# Mutating a nanobody against a Haliscomenobacter acetyltransferase

An aspartate set between two leucines on a loop was the most distinctive residue of this site, offering a charge in the middle of a greasy stretch. It belonged to a GCN5-related N-acetyltransferase from Haliscomenobacter, and the binder was a nanobody. All structures and outcomes here were computed, and none was checked by experiment.

Target: MIRIERVFPKDILTLQKVVKETYLPYFRYLWHDEGKAYLAAMNDLFVLNQHLQNPFNQYYFACNEQGEILGYLKIILFAPVPEEDLPLALCIDKLYLYEAARGKGIGKALMNFAETKAREEDPQINCLWLRVMDSNPYNLDFYAKHGFNVLHKRWLDLPQMKEEYRGILTMVKKI

Starting nanobody: QVQLQESGGGLVQPGGSLRLSCAASGTRISDNFMGWYRQAPGKERELVASIEEFGPTLYAESVEGRFTISRDNVKNTLYLQMNSLKPEDTAMYYCRDLWDGSWGQGTQVTVSS

Modelled complex:
């Protein structure tokens, strides 16, 4: 059984640890500096605290029956779909799992939770969206099987990121 | 159409400060992954600072601690605060949407004694 629990400011040090541990093993290869600068910026305690203080930025842990954290979800409520006139959307900003938690339906559980959260928050929220690298066919297939469709592909000219990984897709699911 | 207009460049002595501005029309700065690039004479353009739509700022190593990128979503304007300027910061500075946006004309920053 998987429990999905809201992260609050009191959990910030645990959140910081989980963010680092679920990012680096899988994504350090994207960056020339092995993710050092990006992780330091996104996982800074002041940044995390600001996000946790904003009720539209919501973090959730996925936990097993033993209380072990298997991964986390970050959503942003009322985050407009890029380059579209779709202002009432929920962004799945981060969905990361520990390696041992992959392939056990936990990612699906987190995505279903995000959809439920969107519907509960405001019935006028009519879509979910996310970004995924075009170089990651596993994640593309995963989101496609859950009803997401590619809306557009853009190139992110971010030189800290290795050139082959700068193709980014925006995917949208109407709800 | 999207238009970005840079301003605020000039001549400054080493150790001085400048604040660059980038006024946008045809797009909202808040919806974009924005950045400041620079191009020194004889060199390629390089990204010096960026600010993600919902997330962090990133800096080139050569400017970290000295430059601060920010935005004012009401004025639809991107800023680059440049402190402790060095002669090596002399360049044409451009703002740009990192989602492969067009290049503007830029604003010249010259740091010399």
């Amino acid at each position: 059984m998987i429990r999905i629990e809201r992260v609050f400011p009191k959990d910030i040090l645990t959140l910081q640890k989980v963010v680092k541990e679920t990012y680096l093993p899988y994504f350090r290869y994207l960056w020339h500096d092995e993710g050092k600068a990006y992780l330091a910026a996104m996982n800074d305690l002041f940044v995390l605290n600001q996000h946790l203080q904003n009720p539209f930025n919501q973090y959730y842990f996925a936990c097993n029956e033993q209380g072990e954290i298997l991964g986390y979800l970050k959503i942003i409520l009322f985050a407009p779909v890029p380059e579209e006139d779709l202002p009432l959307a929920l962004c799945i900003d981060k969905l990361y799992l520990y390696e041992a938690a992959r392939g056990k339906g936990i990612g699906k559980a987190l995505m279903n939770f995000a959809e439920t959260k969107a519907r509960e928050e405001d019935p006028q929220i009519n879509c979910l969206w996310l970004r995924v690298m075009d170089s990651n066919p596993y994640n593309l297939d995963f989101y496609a099987k859950h009803g997401f469709n590619v809306l557009h592909k853009r190139w992110l000219d971010l030189p800290q990121m290795k050139e082959e990984y700068r193709g980014i897709l925006t995917m949208v699911k109407k709800i | 159409q999207v238009q970005l207009q840079e301003s605020g460049g000039g001549l400054v002595q080493p150790g001085g400060s400048l604040r660059l501005s980038c006024a946008a029309s045809g797009t909202r700065i808040s919806d974009n992954f924005m950045g400041w690039y620079r191009q020194a004479p004889g060199k390629e353009r390089e990204l010096v600072a960026s600010i993600e739509e919902f997330g962090p700022t990133l800096y080139a190593e050569s400017v970290e601690g000295r430059f601060t990128i920010s935005r004012d979503n009401v004025k639809n304007t991107l800023y680059l605060q440049m402190n402790s300027l060095k002669p090596e910061d002399t360049a044409m500075y451009y703002c740009r949407d990192l989602w492969d946006g067009s290049w503007g004309q830029g604003t010249q920053v010259t740091v010399s004694s």

Numbering runs sequentially along each chain, without an antibody scheme. In the starting model, the nanobody's Tyr37, Arg96 and Leu98 met that aspartate, Asp157, while CDR2 lay against neighbouring helices and strands. Each round mutated the running best, initially this design.

## Round 1

The mutation p.Ser50Leu came out far behind in the prediction. Ser50, in CDR2, had only grazed the target's Leu158, and the variant could not be placed reliably. There may have been too little room for leucine.

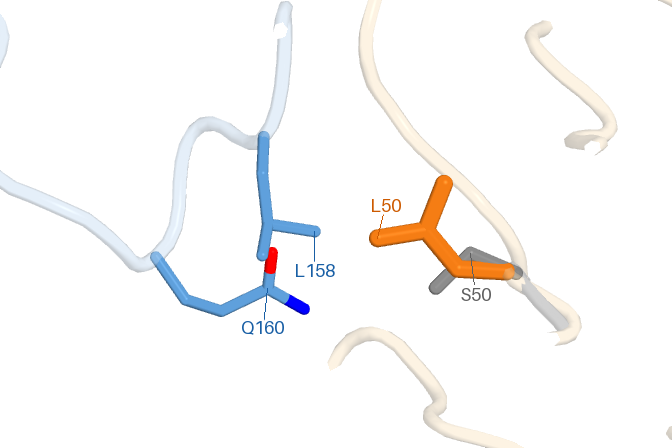
p.Ser50Leu laid onto the earlier pose near Leu158 and Gln160, with the old side chain gray, the new one orange and target residues blue. Each close-up shows one of several predicted models, with close polar atoms joined by dashes; the description keeps to bonds found in a majority of the models.

## Round 2

With p.Ser50Met, the modelled interaction got weaker. Methionine packed against the target's Leu158, which serine had merely brushed, so the contacts did not explain the loss.

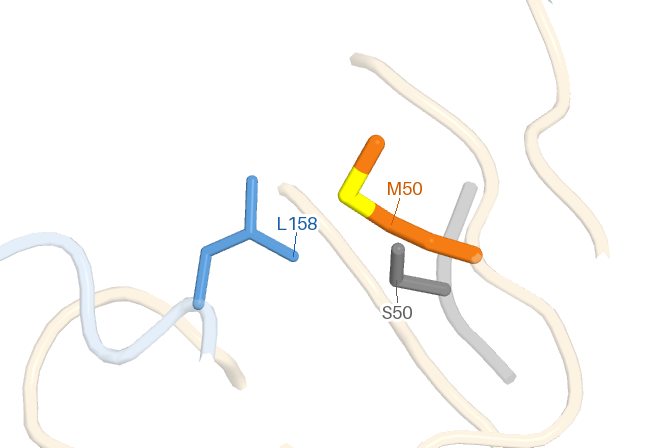
p.Ser50Met beside the target's Leu158.

## Round 3

The CDR2 mutation p.Leu58Trp was predicted to be strongly deleterious. Leucine had rested against the target's Tyr38 and Leu158. With the bulkier indole, which probably did not fit there, no dependable pose emerged.

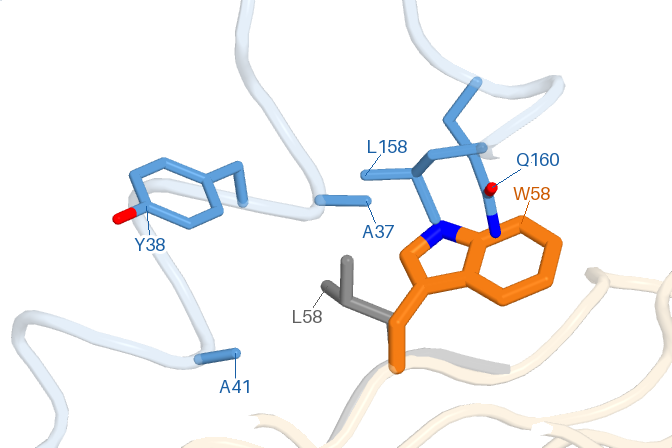
p.Leu58Trp laid onto the earlier pose near the target's Tyr38 and Leu158.

## Round 4

The pair p.Ser50Ile/p.Leu58Asn was inferior by the score. The nanobody docked differently: Ile50 skimmed the target's Val47, Gln50 and His51, and Asn58 hydrogen-bonded to its Asn54 and Asn57. Leucine's hydrophobic packing was gone, though neither mutation could be blamed individually.

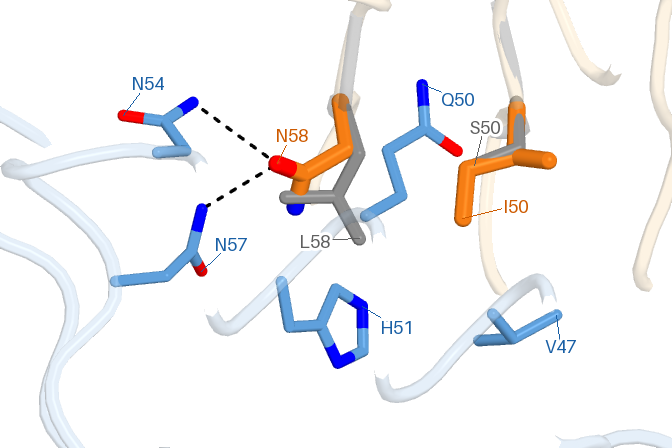
p.Ser50Ile/p.Leu58Asn near the target's His51, Asn54 and Asn57, with the old binder laid onto the new pose.

## Round 5

Together, p.Phe33Ile/p.Pro56Asp were predicted to diminish binding sharply. Phe33 in CDR1 had covered the target's Leu156 and Leu158, and Pro56 in CDR2 its Ala41 and Met42. No reliable pose remained; either losing the ring or putting a charge against nonpolar residues could have been responsible.

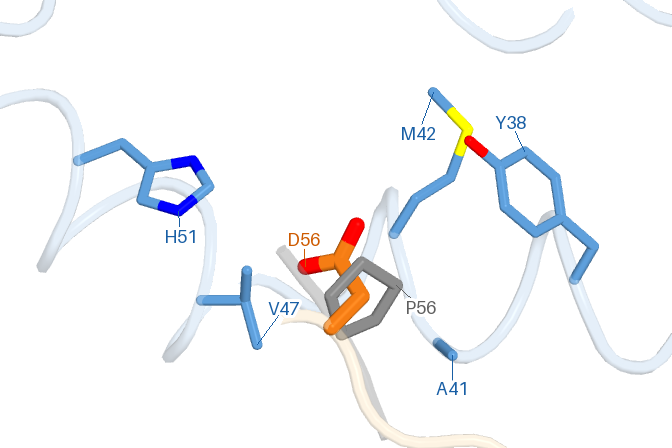
p.Pro56Asp laid onto the earlier pose near the target's Ala41 and Met42.

## Round 6

By the score, p.Leu58Phe was far inferior. Leucine's packing on the target's Tyr38 and Leu158 gave way to an uncertain placement, suggesting that even a smaller ring was awkward here.

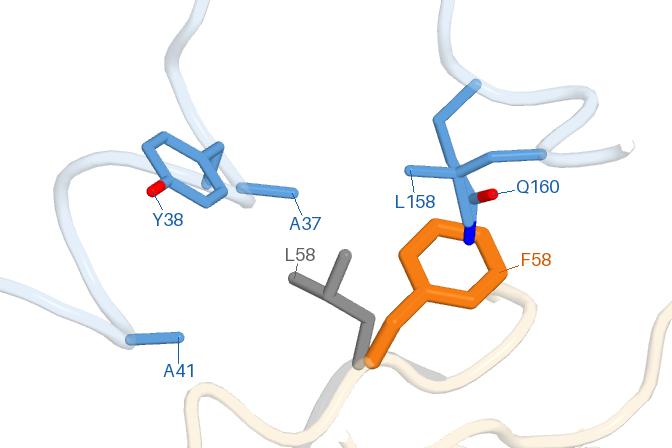
p.Leu58Phe laid onto the earlier pose near the target's Tyr38 and Leu158.

## Round 7

The prediction put p.Phe33Leu/p.Trp99Phe far behind. Phe33 had lain on the target's loop leucines, and Trp99 in CDR3 on its Arg131, Arg154, Trp155, Leu156 and Ile168. With both side chains smaller, the model settled on no trustworthy arrangement.

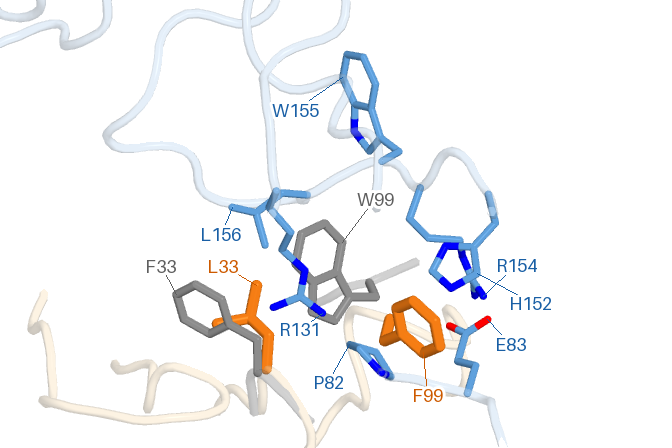
p.Phe33Leu/p.Trp99Phe laid onto the earlier pose near the target's Arg131, Arg154 and Leu156.

## Round 8

Alone, p.Trp99Phe came out far ahead in the prediction and became the running best. Phenylalanine packed on the same target residues as tryptophan, without the backbone hydrogen bond to Arg154. Elsewhere, the nanobody's Glu52 gained packing on Tyr38 and a salt bridge to Lys94, while its Leu98 lost some packing on the loop. The smaller ring may have let CDR2 seat better. This also pointed to p.Phe33Leu as the liability in round 7.

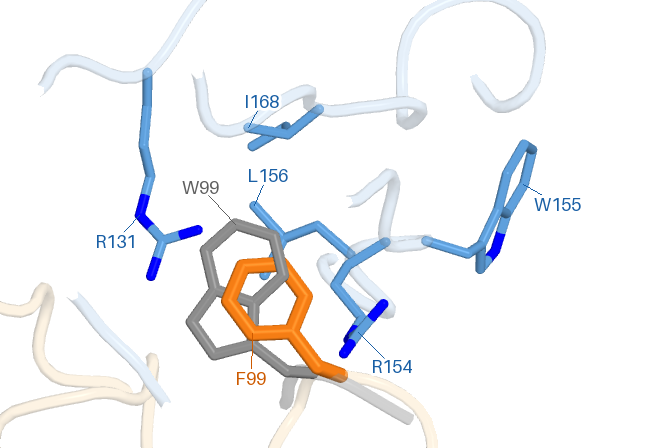
p.Trp99Phe among the target's Arg131, Arg154, Trp155, Leu156 and Ile168.

## Round 9

The combination p.Phe33Tyr/p.Glu53Phe was predicted to boost binding and was carried forward with Phe99. Tyr33 reached the target's Leu156 and Leu158, where Phe33 had by then touched only Leu156. Phe53 in CDR2 gave up glutamate's salt bridge to Arg131 but still packed on it, as aromatic rings often do with arginine.

The nanobody's Leu98 regained its loop packing, although Tyr37 lost a hydrogen bond to Asp157, Glu52 its salt bridge and Phe99 its contact with Arg131. Better packing may have outweighed these losses, but the credit could not be divided between the mutations.

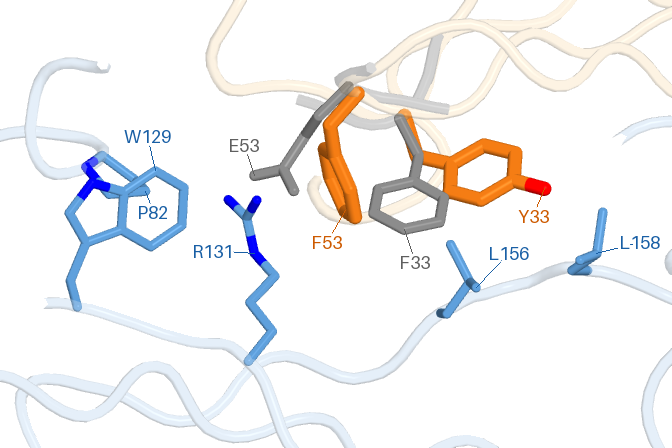
p.Phe33Tyr/p.Glu53Phe near the target's Arg131, Leu156 and Leu158.

## Round 10

The modelled interaction got much weaker with p.Glu52Met/p.Leu58Phe. Glu52 had hydrogen-bonded to and packed on the target's Tyr38, whereas methionine found no lasting partner. Phe58 kept leucine's contacts with Ala37, Tyr38 and Leu158, but the nanobody's Tyr33 slipped off Leu158 and its Phe53 moved from Arg131 to Trp129.

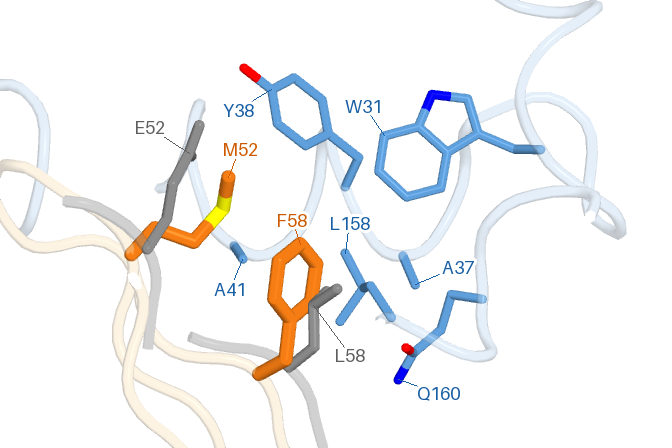
p.Glu52Met/p.Leu58Phe near the target's Ala37, Tyr38 and Leu158.

## Round 11

On its own, p.Leu58Phe was predicted to be strongly deleterious in this background too. The ring touched the target's Ala37 and Gln160, abandoning Tyr38 and Leu158. CDR1 lost hydrogen bonds to Val81 and Arg131, as though the ring had nudged the whole nanobody. Round 10's drop therefore need not have come from Met52.

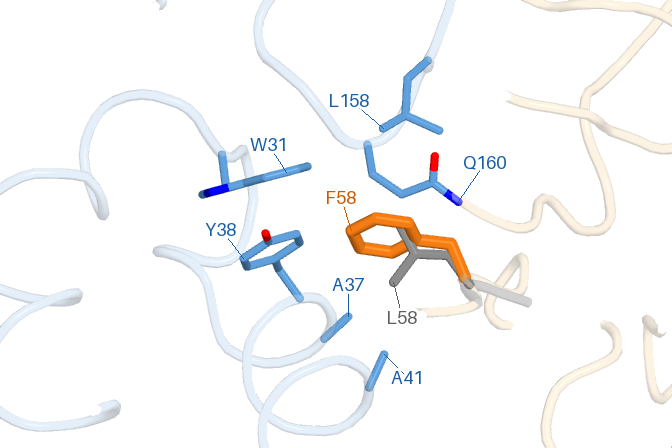
p.Leu58Phe near the target's Ala37, Tyr38, Leu158 and Gln160.

## Round 12

The variant p.Asp31Ser/p.Phe54Ile scored as far inferior. Asp31 in CDR1 had packed on the target's Pro82 and hydrogen-bonded to Glu83 and Arg131. Phe54 in CDR2 had sat against Ile76, Cys91, Asp93 and Trp129. Shrinking both left no credible pose, and their effects could not be separated.

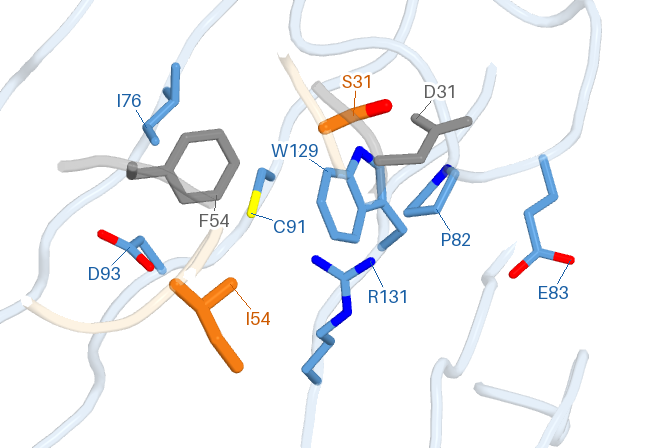
p.Asp31Ser/p.Phe54Ile laid onto the earlier pose near the target's Ile76, Pro82, Glu83 and Trp129.

## Round 13

Pairing p.Leu58Tyr/p.Arg96Asn was predicted to diminish binding greatly. The variant had no reliable placement. It put another ring where leucine had met the target's Ala37, Tyr38 and Leu158, and removed the CDR3 charge that had paired with Asp157. Either might have sufficed.

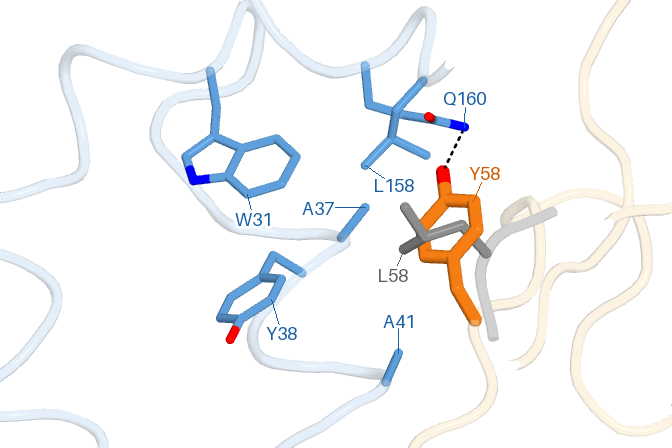
p.Leu58Tyr near the target's Ala37, Tyr38 and Leu158.

## Round 14

In CDR3, p.Leu98Arg fell far behind in the prediction. Leucine had packed along the target's Leu156 to Leu158, its backbone hydrogen-bonded to that of Asp157. The nanobody adopted another pose, with arginine just grazing Ala41 and Val47. Despite the nearby aspartate, this spot seemed to need a nonpolar side chain.

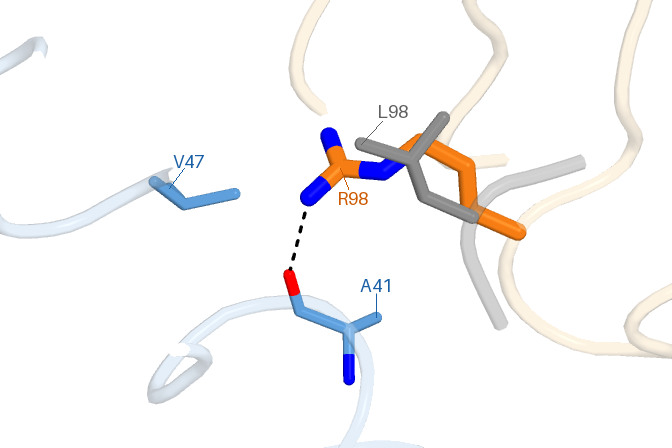
p.Leu98Arg near the target's Ala41 and Val47, with the old binder laid onto the new pose.

## Round 15

The charge reversal p.Asp31Lys was predicted to be highly deleterious, and no convincing pose was found. Aspartate had accepted a hydrogen bond from the backbone of the target's Glu83. Lysine's side chain could not do that, which may have mattered more than any attraction to this acidic loop.

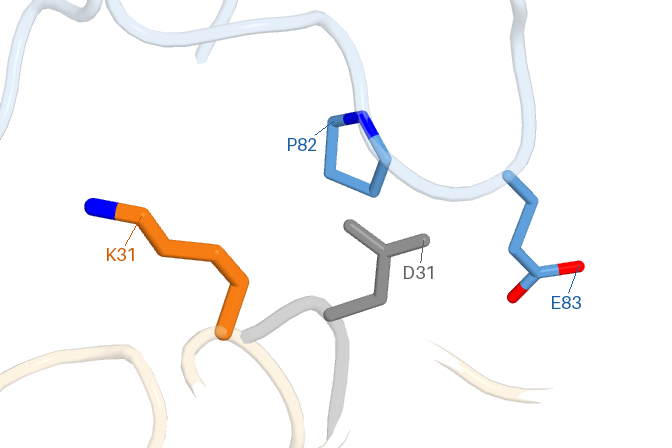
p.Asp31Lys laid onto the earlier pose near the target's Pro82 and Glu83.

## Round 16

With p.Leu58Ile/p.Leu98Asn, the modelled interaction weakened greatly. Both leucines had touched the target's Leu158. In the altered pose, Ile58 lay on His51 and Ile76, and Asn98 hardly reached Ala41. This fitted a need for hydrophobicity at position 98, though neither mutation was tested alone.

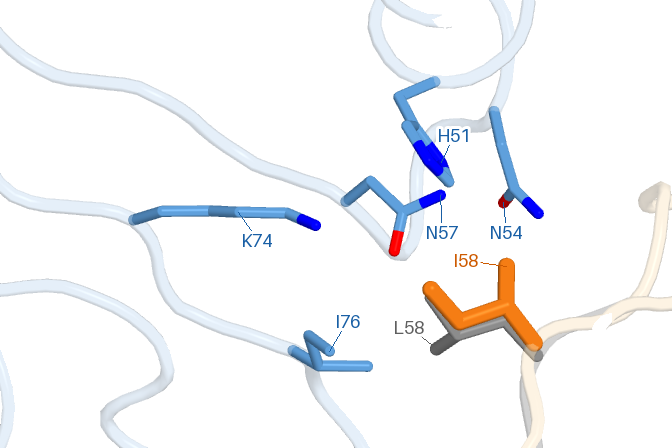
p.Leu58Ile near the target's His51 and Ile76, with the old binder laid onto the new pose.

## Round 17

The reversion p.Phe99Trp was far inferior by the score. Tryptophan gained the target's Arg131 but lost Trp155, and the nanobody's Arg28 lost its hydrogen bond to Val81. These modest shifts hardly explained so large a drop, but the result agreed with round 8.

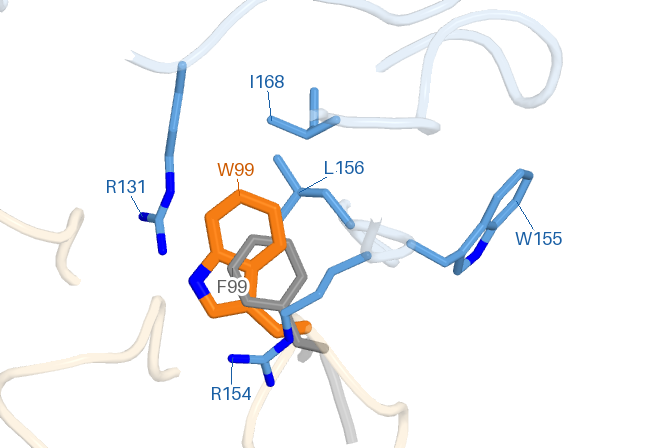
p.Phe99Trp among the target's Arg131, Arg154, Trp155, Leu156 and Ile168.

## Round 18

The double reversion p.Tyr33Phe/p.Phe99Trp came out far behind in the prediction. The nanobody changed pose, Phe33 leaving the target's loop leucines for Met42, and Trp99 moving from around Arg154 to Trp31, Ala37, Tyr38 and Leu158. Since Trp99 alone had already been costly, this did not establish the value of Tyr33's hydroxyl.

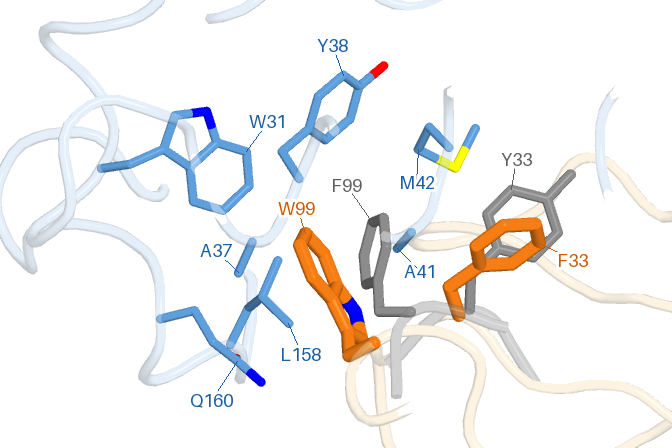
p.Tyr33Phe/p.Phe99Trp near the target's Trp31, Tyr38, Met42 and Leu158, with the old binder laid onto the new pose.

## What the target wanted

The overall best was the round 9 design, p.Phe33Tyr/p.Glu53Phe/p.Trp99Phe, which had a confidently predicted interface and scored far above the start.

Final nanobody: QVQLQESGGGLVQPGGSLRLSCAASGTRISDNYMGWYRQAPGKERELVASIEFFGPTLYAESVEGRFTISRDNVKNTLYLQMNSLKPEDTAMYYCRDLFDGSWGQGTQVTVSS

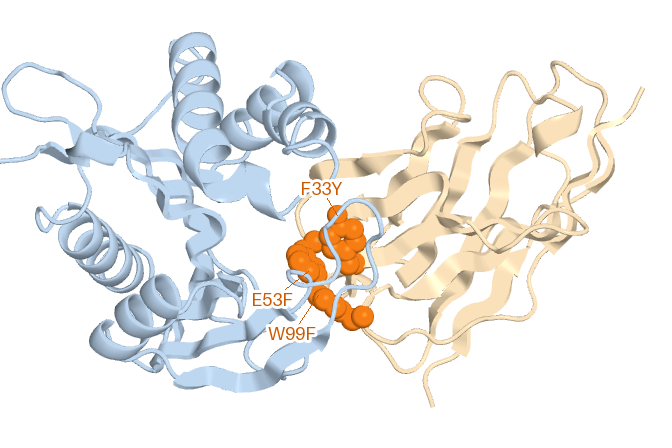
The final complex, with the target pale blue, the binder pale orange and side chains that differ from the start as orange spheres.

The predictions favored a close hydrophobic fit around the target's Leu156 to Pro159 loop: an aromatic at nanobody position 33, leucines at 58 and 98, and phenylalanine at 99 against the adjoining strands. The best model also placed Phe53 on the target's Arg131, Phe54 on Ile76 and Trp129, and Pro56 on Ala41 and Met42, though these positions were mutated only in pairs.

Its polar anchors included the nanobody's Arg96 against Asp157, Glu52 against Tyr38, and Arg28 and Asp31 against the backbone of the Val81 to Glu84 loop. Of these, only Asp31 was tested alone.

The predictions disfavored large hydrophobic replacements for the nanobody's Ser50, rings at 58, tryptophan at 99, leucine at 33, and positive charges at 31 or 98. Extra bulk or an apparently complementary charge was no substitute for a side chain that fitted.